Substitution trials on an antibody Fv against a DsrE family protein

The target is a DsrE family protein from Verrucomicrobiota; the sequence shown may be one domain of it.

Target sequence: MKNAIIILSDPRAGSDEATSRLLNALAFADECQRNADELEIVFAGTGTRWPQELAKPTHPAHTRYSALREHVRGASRSCAVRNDAVPGLEAVGVPLIADNLVPGSQGVASLRRYVADGWHVTTF

Starting design, VH and VL, each numbered sequentially along its chain: VH: EVQLQQSGPGLVKPSQTLSLTCAISGDSVDSTRASWNWIRQSPSRGLEWLGRTFYIDEWVNDYAVSVKSRITINPDTSKNQFSLQLNSVTPEDTAVYYCARSDPDGRTSPGQFALDVWGQGTMVTVSS VL: QAVVTQPASVSGSPGQSITISCTGTSSNSWRFNYVSWYQQHPGKAPKLIIYEAKKRPSGISYRFSGSKSGNTASLTISGLQAEDEANYYCSSGGFKISFGGGTKVTVL

Modelled complex:
Amino acid sequence: MKNAIIILSDPRAGSDEATSRLLNALAFADECQRNADELEIVFAGTGTRWPQELAKPTHPAHTRYSALREHVRGASRSCAVRNDAVPGLEAVGVPLIADNLVPGSQGVASLRRYVADGWHVTTF
Amino acid sequence: EVQLQQSGPGLVKPSQTLSLTCAISGDSVDSTRASWNWIRQSPSRGLEWLGRTFYIDEWVNDYAVSVKSRITINPDTSKNQFSLQLNSVTPEDTAVYYCARSDPDGRTSPGQFALDVWGQGTMVTVSS
Amino acid sequence: QAVVTQPASVSGSPGQSITISCTGTSSNSWRFNYVSWYQQHPGKAPKLIIYEAKKRPSGISYRFSGSKSGNTASLTISGLQAEDEANYYCSSGGFKISFGGGTKVTVL
């Protein structure tokens, strides 16, 4: 199977929902990895704030994230700019993706390209 | 201009700990843009990335799987240095050891994997 | 897998162009946007000459150029000179850095 996981939830939302969405995204990613699926993880929207938090050893999801980090393809570029996430993404080595040239933006990650290439796309 | 100066012993006995230090000038070890890496080179294995340390509100370490159980990389902000400790060495750990900085180009570039500044290298021989 | 493969050697005459390949698996083609190239003369530390597949750091000659297609990145040296004789290493993109085996360039 080919699975693309898009994480949109906001670490700054201050709610259990954002944390629950992240933990469920990581649980699904781990299940994909254990079943030898092709797996890519993309951070988009306010989700572009997650990688700098997840890289911190004190974050409760750090160990789970670290085990999946090789599957992180990147973060949507214009989303990262809008959410002041670029410095954190650069520090933790998460590439910026801009293959959908939305007018008036600096480019975002293309979700349609996953569908066109036969990937299942799941958003969290 | 950023420069990296290595120091440490060139001969280590088997089963002991290899210990090297990399002094930084022209940048800070706790710079939030940079990561601080150790690499080694031997005729049999070529260039081998060992790991890195970097600071984003707290210290983060990444280690190569091959050495993860034996390696520690420590920053020292007071001396502006970072160190390598490799425990339980064998003759297979004989190599030239390099420290290196990765400093991404910033705005849109994930150059964090590019090693733009290197130390001079330290030949470490593991033998009895 | 972050493993990349390079030819063991490439040779050319002064003034010619040569190309060195760096090839990995197709399932990681996005990593090839982030390939770096290093030049190493004997007894010296490696020197970064290309990053992000095709960008040159300040002070690197325009004779060095990089490209990528699919799971292959390439380094081209145009106008080959004697001083270009060295070992050249690629490194794969990803969170753990992986180096190719190196390519010895000989200037005939």

Structures and binding effects alike are computed with a model here, not measured.

1. Does VH Glu58Asp + VH Gly106Glu make this binder a weaker binder of the target? The working design is the starting design. VH Glu58, in CDR-H2, packs on target Lys56 and Thr58 and hydrogen-bonds to Thr58. VH Gly106, in CDR-H3, has no steady target contact. Prediction: Yes, much weaker, so the working design stays. The model cannot place this variant convincingly, so its new contacts are unknown. Aspartate keeps the negative charge but is shorter, and may not reach as far; the added Glu106 could also contribute.

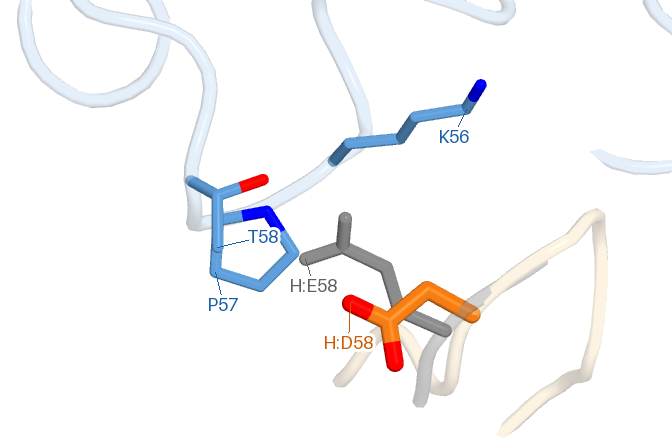
VH Glu58Asp near target Lys56, Pro57 and Thr58, with the old side chain gray, the new one orange and the target's residues blue. Only one of the repeated predictions is pictured each time, with dashes for its possible hydrogen bonds; only those that persist from model to model count as bonds in the text.

2. Choose one label for VH Asp57Glu + VH Phe113Ile: beneficial, detrimental, or neutral. VH Asp57, in CDR-H2, packs on target Lys56 and forms a salt bridge with it. VH Phe113, in CDR-H3, packs on target Gly93. Prediction: Detrimental, by a large margin; the working design is unchanged. No reliable placement emerges, so the contacts cannot show which substitution matters more. Glutamate preserves the charge, whereas isoleucine gives up the aromatic ring, which is one possible reason for the loss.

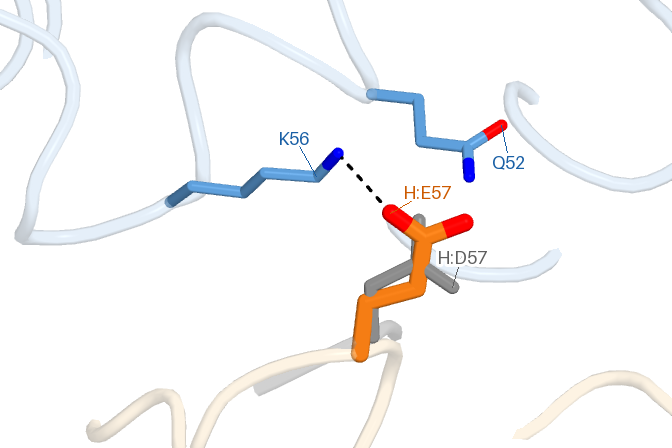
VH Asp57Glu near target Gln52 and Lys56.

3. Does VH Glu58Trp + VH Pro110Val make the binder–target association less stable? VH Glu58 still packs on target Lys56 and Thr58 and hydrogen-bonds to Thr58. VH Pro110, in CDR-H3, has no steady target contact. Prediction: Yes, association becomes far less stable, and the working design is kept. Again the model offers no trustworthy pose. Tryptophan is bulky and uncharged, so it probably makes a poor partner for positively charged Lys56, though the change at Pro110 may share the blame.

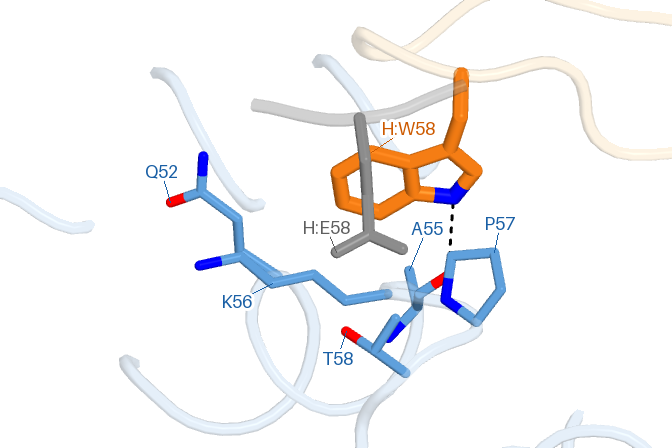
VH Glu58Trp near target Gln52, Ala55, Lys56, Pro57 and Thr58.

4. Kindly let me know what you would expect VL Trp30Pro to do to the strength of binding, if anything. VL Trp30, in CDR-L1, packs on target Arg73. Prediction: Probably strengthen it, so this variant becomes the working design. VL Pro30 packs on target Pro95 and Ile97 as well as Arg73. Elsewhere, VH Gln112 gains packing on target Ala91 and a hydrogen bond to its backbone, and VL Tyr34 gains one to the backbone of Leu96, while VL Arg31 loses its hydrogen bond to the backbone of Glu70. A compact, rigid, nonpolar ring plausibly suits this spot better than a large one.

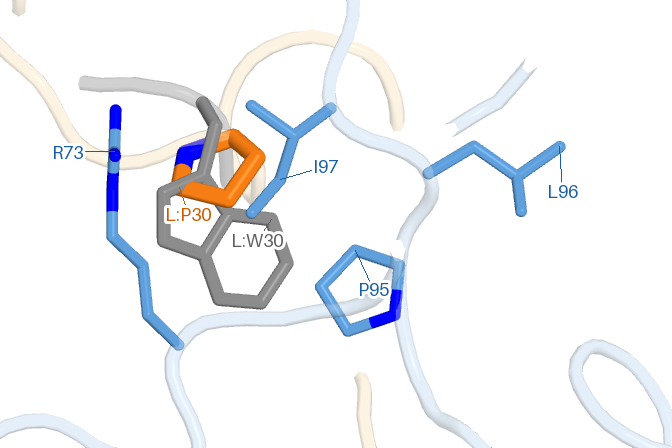
VL Trp30Pro near target Arg73, Pro95, Leu96 and Ile97, with the old binder laid onto the new pose.

5. If VL Phe95His went into the binder, would the complex with the target be more or less stable? VL Phe95, in CDR-L3, packs on target Arg69 and Glu70. Prediction: About equally stable; the working design does not change. VL His95 keeps that packing and adds hydrogen bonds to Arg69 and Glu70, plus a backbone-to-backbone one with Gly93. Meanwhile VH Asp62 loses its salt bridge with target Arg69. The polar gains and the lost charge pair may roughly cancel.

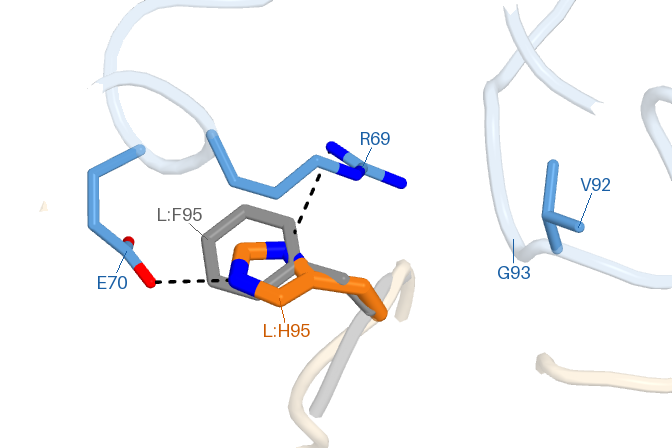
VL Phe95His near target Arg69, Glu70, Val92 and Gly93.

6. Does VL Arg31Tyr + VL Lys96Arg make this binder a weaker binder of the target? In the working design VL Arg31, in CDR-L1, only grazes target Pro95, and VL Lys96, in CDR-L3, has no steady target contact. Prediction: No, a stronger one, and the pair is carried forward. VL Tyr31 now packs on target Arg73 and Pro95 and hydrogen-bonds to the backbone of Val72, while VL Arg96 forms a salt bridge with Glu70. VL Tyr34 loses its hydrogen bond to the backbone of Leu96. An aromatic side chain on Pro95 and opposite charges at Glu70 both make sense, but the two effects are not separated.

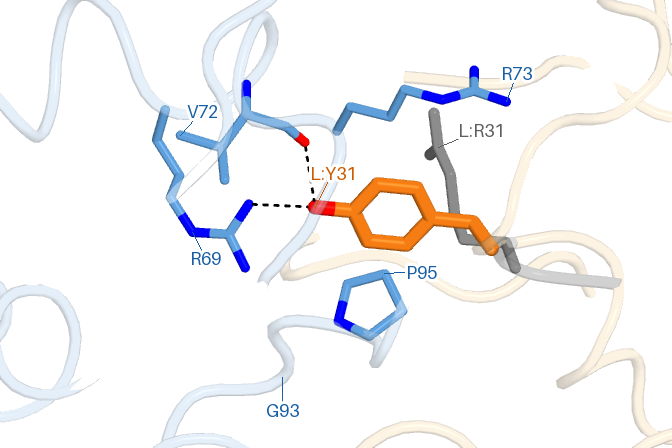
VL Arg31Tyr near target Arg69, Val72, Arg73, Gly93 and Pro95.

7. Choose one label for VH Gly111Phe + VL Phe95His: beneficial, detrimental, or neutral. VH Gly111, in CDR-H3, has no steady target contact; VL Phe95 packs on target Arg69 and Glu70. Prediction: Beneficial, and both substitutions enter the working design. VH Phe111 packs on target Glu90, and VL His95 packs on Arg69. Nearby in CDR-H3, VH Arg107 gains a salt bridge with Glu90, VH Ser109 a hydrogen bond to the backbone of Pro87, and VH Pro110 a backbone-to-backbone one with Ala91. Since His95 alone made little difference in trial 5, Phe111 is the likelier source of the gain, though the background has changed since then.

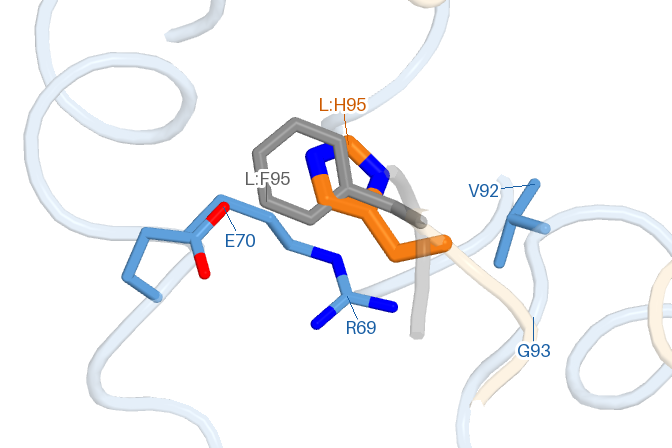
VL Phe95His near target Arg69, Glu70, Val92 and Gly93.

8. Does VL Tyr31Val + VL His95Ala make the binder–target association less stable? VL Tyr31 packs on target Arg73 and Pro95 and hydrogen-bonds to Arg69 and to the backbone of Val72. VL His95 packs on Arg69. Prediction: Yes, association becomes far less stable; the working design stands. VL Val31 merely brushes Pro95, although VL Ala95 still packs on Arg69. VH Ser109, Pro110 and Gln112 also lose contacts with Pro87, Ala91 and Val92 respectively, while VH Phe54 and Val60 gain packing on Ala91 and Ala55. Valine is smaller and cannot hydrogen-bond through its side chain, a likely part of the loss.

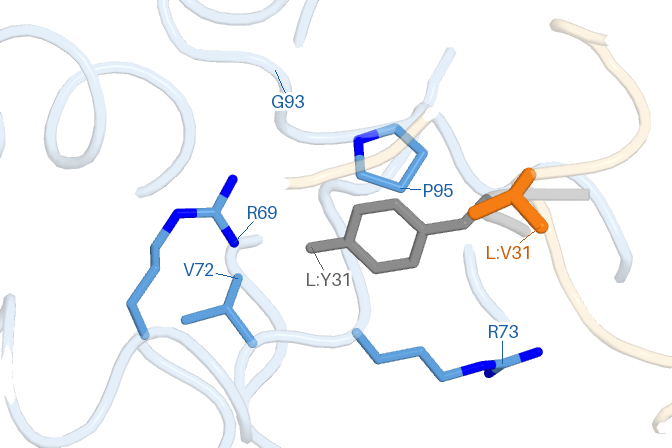
VL Tyr31Val near target Arg69, Val72, Arg73, Gly93 and Pro95.

9. Kindly let me know what you would expect VH Phe113Arg to do to the strength of binding, if anything. VH Phe113 packs on target Gly93. Prediction: Probably weaken it, and severely, so the working design is retained. The model finds no dependable pose for the variant. This substitution stands alone, so the loss belongs to it: a flexible, charged side chain is probably a poor replacement for a nonpolar aromatic one here.

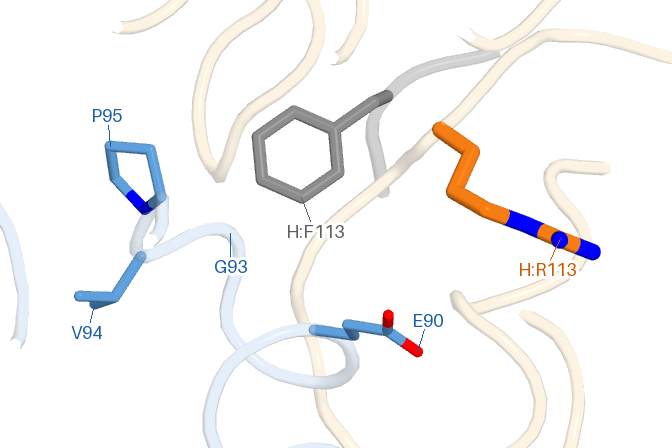
VH Phe113Arg near target Glu90, Gly93, Val94 and Pro95, with the variant laid onto the earlier design's pose.

10. If VH Glu58Asp + VL Pro30Met went into the binder, would the complex with the target be more or less stable? VH Glu58 now packs on target Lys56, Pro57 and Thr58 and hydrogen-bonds to both the side chain and the backbone of Thr58. VL Pro30 packs on Arg73, Pro95 and Ile97. Prediction: Much less stable; the working design remains as it was. The pose shifts. VH Asp58 is left with a slight touch on Pro57, VL Met30 loses Pro95, and the backbone of VL Asn28 loses its hydrogen bond to Arg73. Aspartate's shorter reach fits the first loss, but the two substitutions cannot be weighed separately.

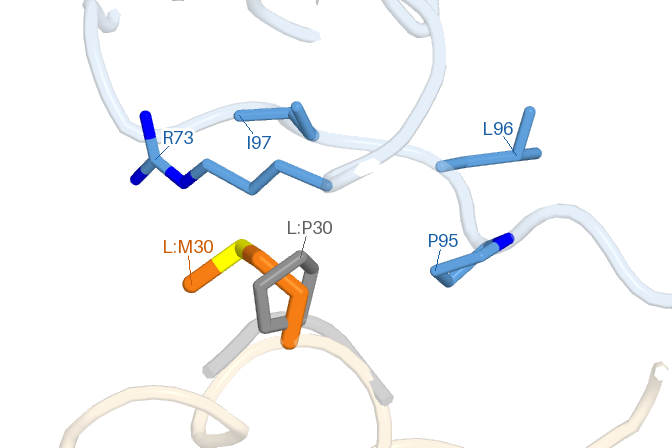
VL Pro30Met near target Arg73, Pro95, Leu96 and Ile97.

11. Does VH Val60Leu + VL Pro30Leu make this binder a weaker binder of the target? VH Val60, in CDR-H2, lightly touches target Ala55, Lys56 and Pro57. VL Pro30 packs on Arg73, Pro95 and Ile97. Prediction: Yes, far weaker, and neither substitution is kept. VH Leu60 packs on Ala55 and Pro57, but VL Leu30 holds only Ile97. The backbone of VL Asn28 loses its hydrogen bond to Arg73, and VL Tyr31 loses its own to Arg69. Leucine is nonpolar too, so proline's compact, rigid shape may be what counts at position 30.

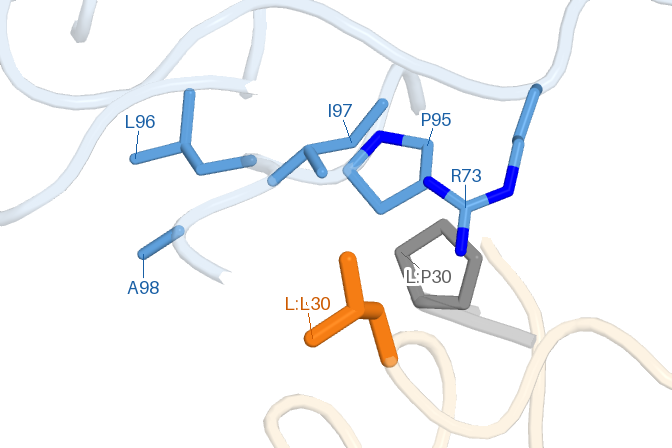
VL Pro30Leu near target Arg73, Pro95, Leu96, Ile97 and Ala98.

12. Choose one label for VH Val60Ile: beneficial, detrimental, or neutral. VH Val60 has the same light touches on target Ala55, Lys56 and Pro57. Prediction: Neutral; the working design keeps its valine. VH Ile60 packs on Ala55 and Lys56, and VH Ile56 gains packing on Gln52. The substitution is a modest one, from one nonpolar side chain to a slightly larger one, and the extra packing brings no clear benefit.

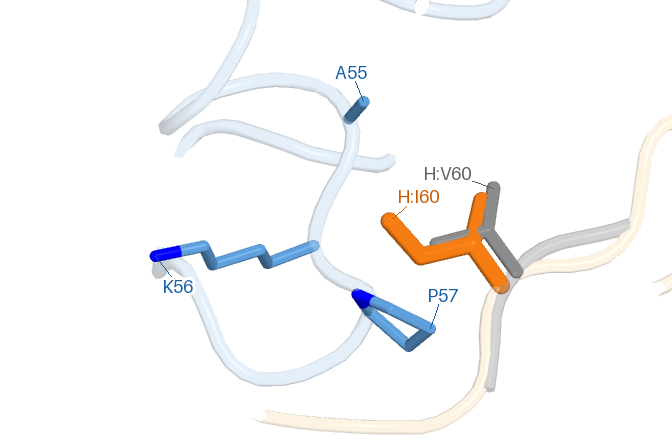
VH Val60Ile near target Ala55, Lys56 and Pro57.

13. Does VH Ser109Asn make the binder–target association less stable? VH Ser109, in CDR-H3, packs on target Pro87 and hydrogen-bonds to its backbone. Prediction: No, stability is about the same, so serine stays in the working design. VH Asn109 retains both contacts and adds packing on Ala91. Both side chains are small and polar, which probably explains why the exchange is tolerated.

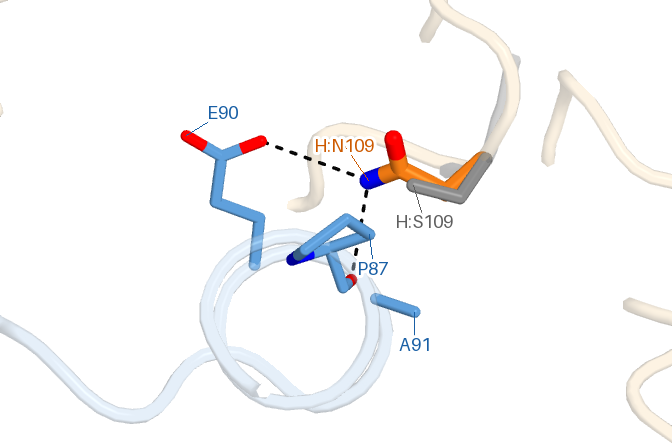
VH Ser109Asn near target Pro87, Glu90 and Ala91.

14. Kindly let me know what you would expect VH Asp57Asn + VH Phe113Val to do to the strength of binding, if anything. VH Asp57 packs on target Lys56 and pairs with it in a salt bridge; VH Phe113 packs on Gly93. Prediction: Probably weaken it, by a wide margin, leaving the working design in place. No credible pose is available for the variant. Asparagine is close to aspartate in size but has no charge to pair with Lys56, and valine lacks an aromatic ring; either loss could contribute.

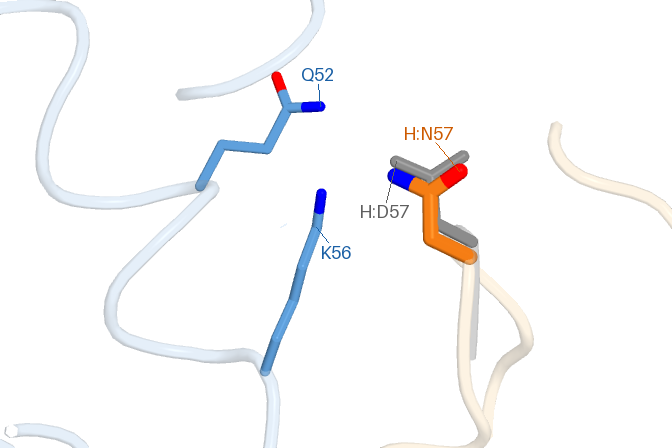
VH Asp57Asn near target Gln52 and Lys56, with the variant laid onto the earlier design's pose.

15. If VH Phe111Ser + VL Tyr31Ser went into the binder, would the complex with the target be more or less stable? VH Phe111 packs on target Glu90. VL Tyr31 packs on Arg73 and Pro95 and hydrogen-bonds to Arg69 and to the backbone of Val72. Prediction: Less stable, plainly though not drastically; the working design is not replaced. VH Ser111 hardly meets Glu90, and VL Ser31 hardly meets Pro95. Serine is probably too small to cover what the two aromatic side chains cover, though the share of each is unknown.

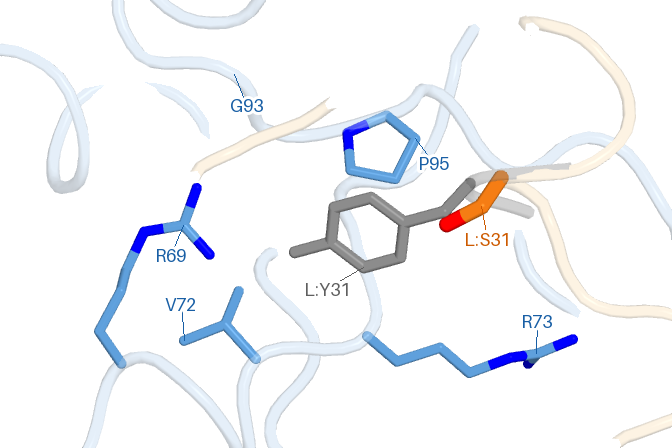
VL Tyr31Ser near target Arg69, Val72, Arg73, Gly93 and Pro95.

The best design overall is the one reached in trial 7. It carries VL Trp30Pro, VL Arg31Tyr, VL Phe95His, VL Lys96Arg and VH Gly111Phe, and is predicted to bind far better than the starting design.

Final design, VH and VL: VH: EVQLQQSGPGLVKPSQTLSLTCAISGDSVDSTRASWNWIRQSPSRGLEWLGRTFYIDEWVNDYAVSVKSRITINPDTSKNQFSLQLNSVTPEDTAVYYCARSDPDGRTSPFQFALDVWGQGTMVTVSS VL: QAVVTQPASVSGSPGQSITISCTGTSSNSPYFNYVSWYQQHPGKAPKLIIYEAKKRPSGISYRFSGSKSGNTASLTISGLQAEDEANYYCSSGGHRISFGGGTKVTVL

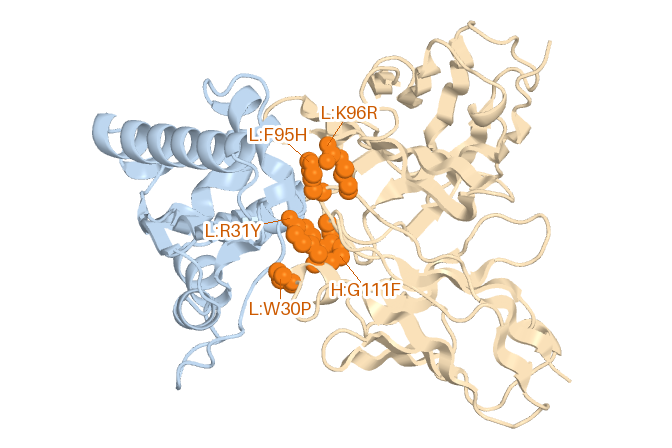
The whole final complex, with the target pale blue, the binder pale orange and the side chains that differ from the start shown as orange spheres.

What does this target want from a binder? In CDR-H2, the predictions favor an acidic pair facing target Lys56 and Thr58: glutamate at VH 58, where aspartate and tryptophan both accompany large losses, and aspartate at VH 57, though that position was only changed together with VH 113. VH 60 accepts valine or isoleucine. In CDR-H3, they favor phenylalanine at VH 113 against Gly93; arginine alone is heavily penalized there, and isoleucine and valine fare badly in pairs. An aromatic side chain at VH 111 appears useful beside Glu90, where VH Arg107 supplies an opposite charge, and a small polar residue suits VH 109. On the light chain, they favor proline at VL 30 against Arg73, Pro95 and Ile97, over tryptophan and probably over methionine and leucine. Tyrosine at VL 31 looks better than valine or serine, and arginine at VL 96 can pair with Glu70, although neither benefit has been isolated. VL 95 tolerates phenylalanine or histidine. The things to avoid are shortening or neutralizing the acidic contacts to Lys56, losing the aromatic ring at VH 113, and shrinking VL Tyr31. One untested concern remains: VL Glu52 sits close to target Glu90, and like charges repel.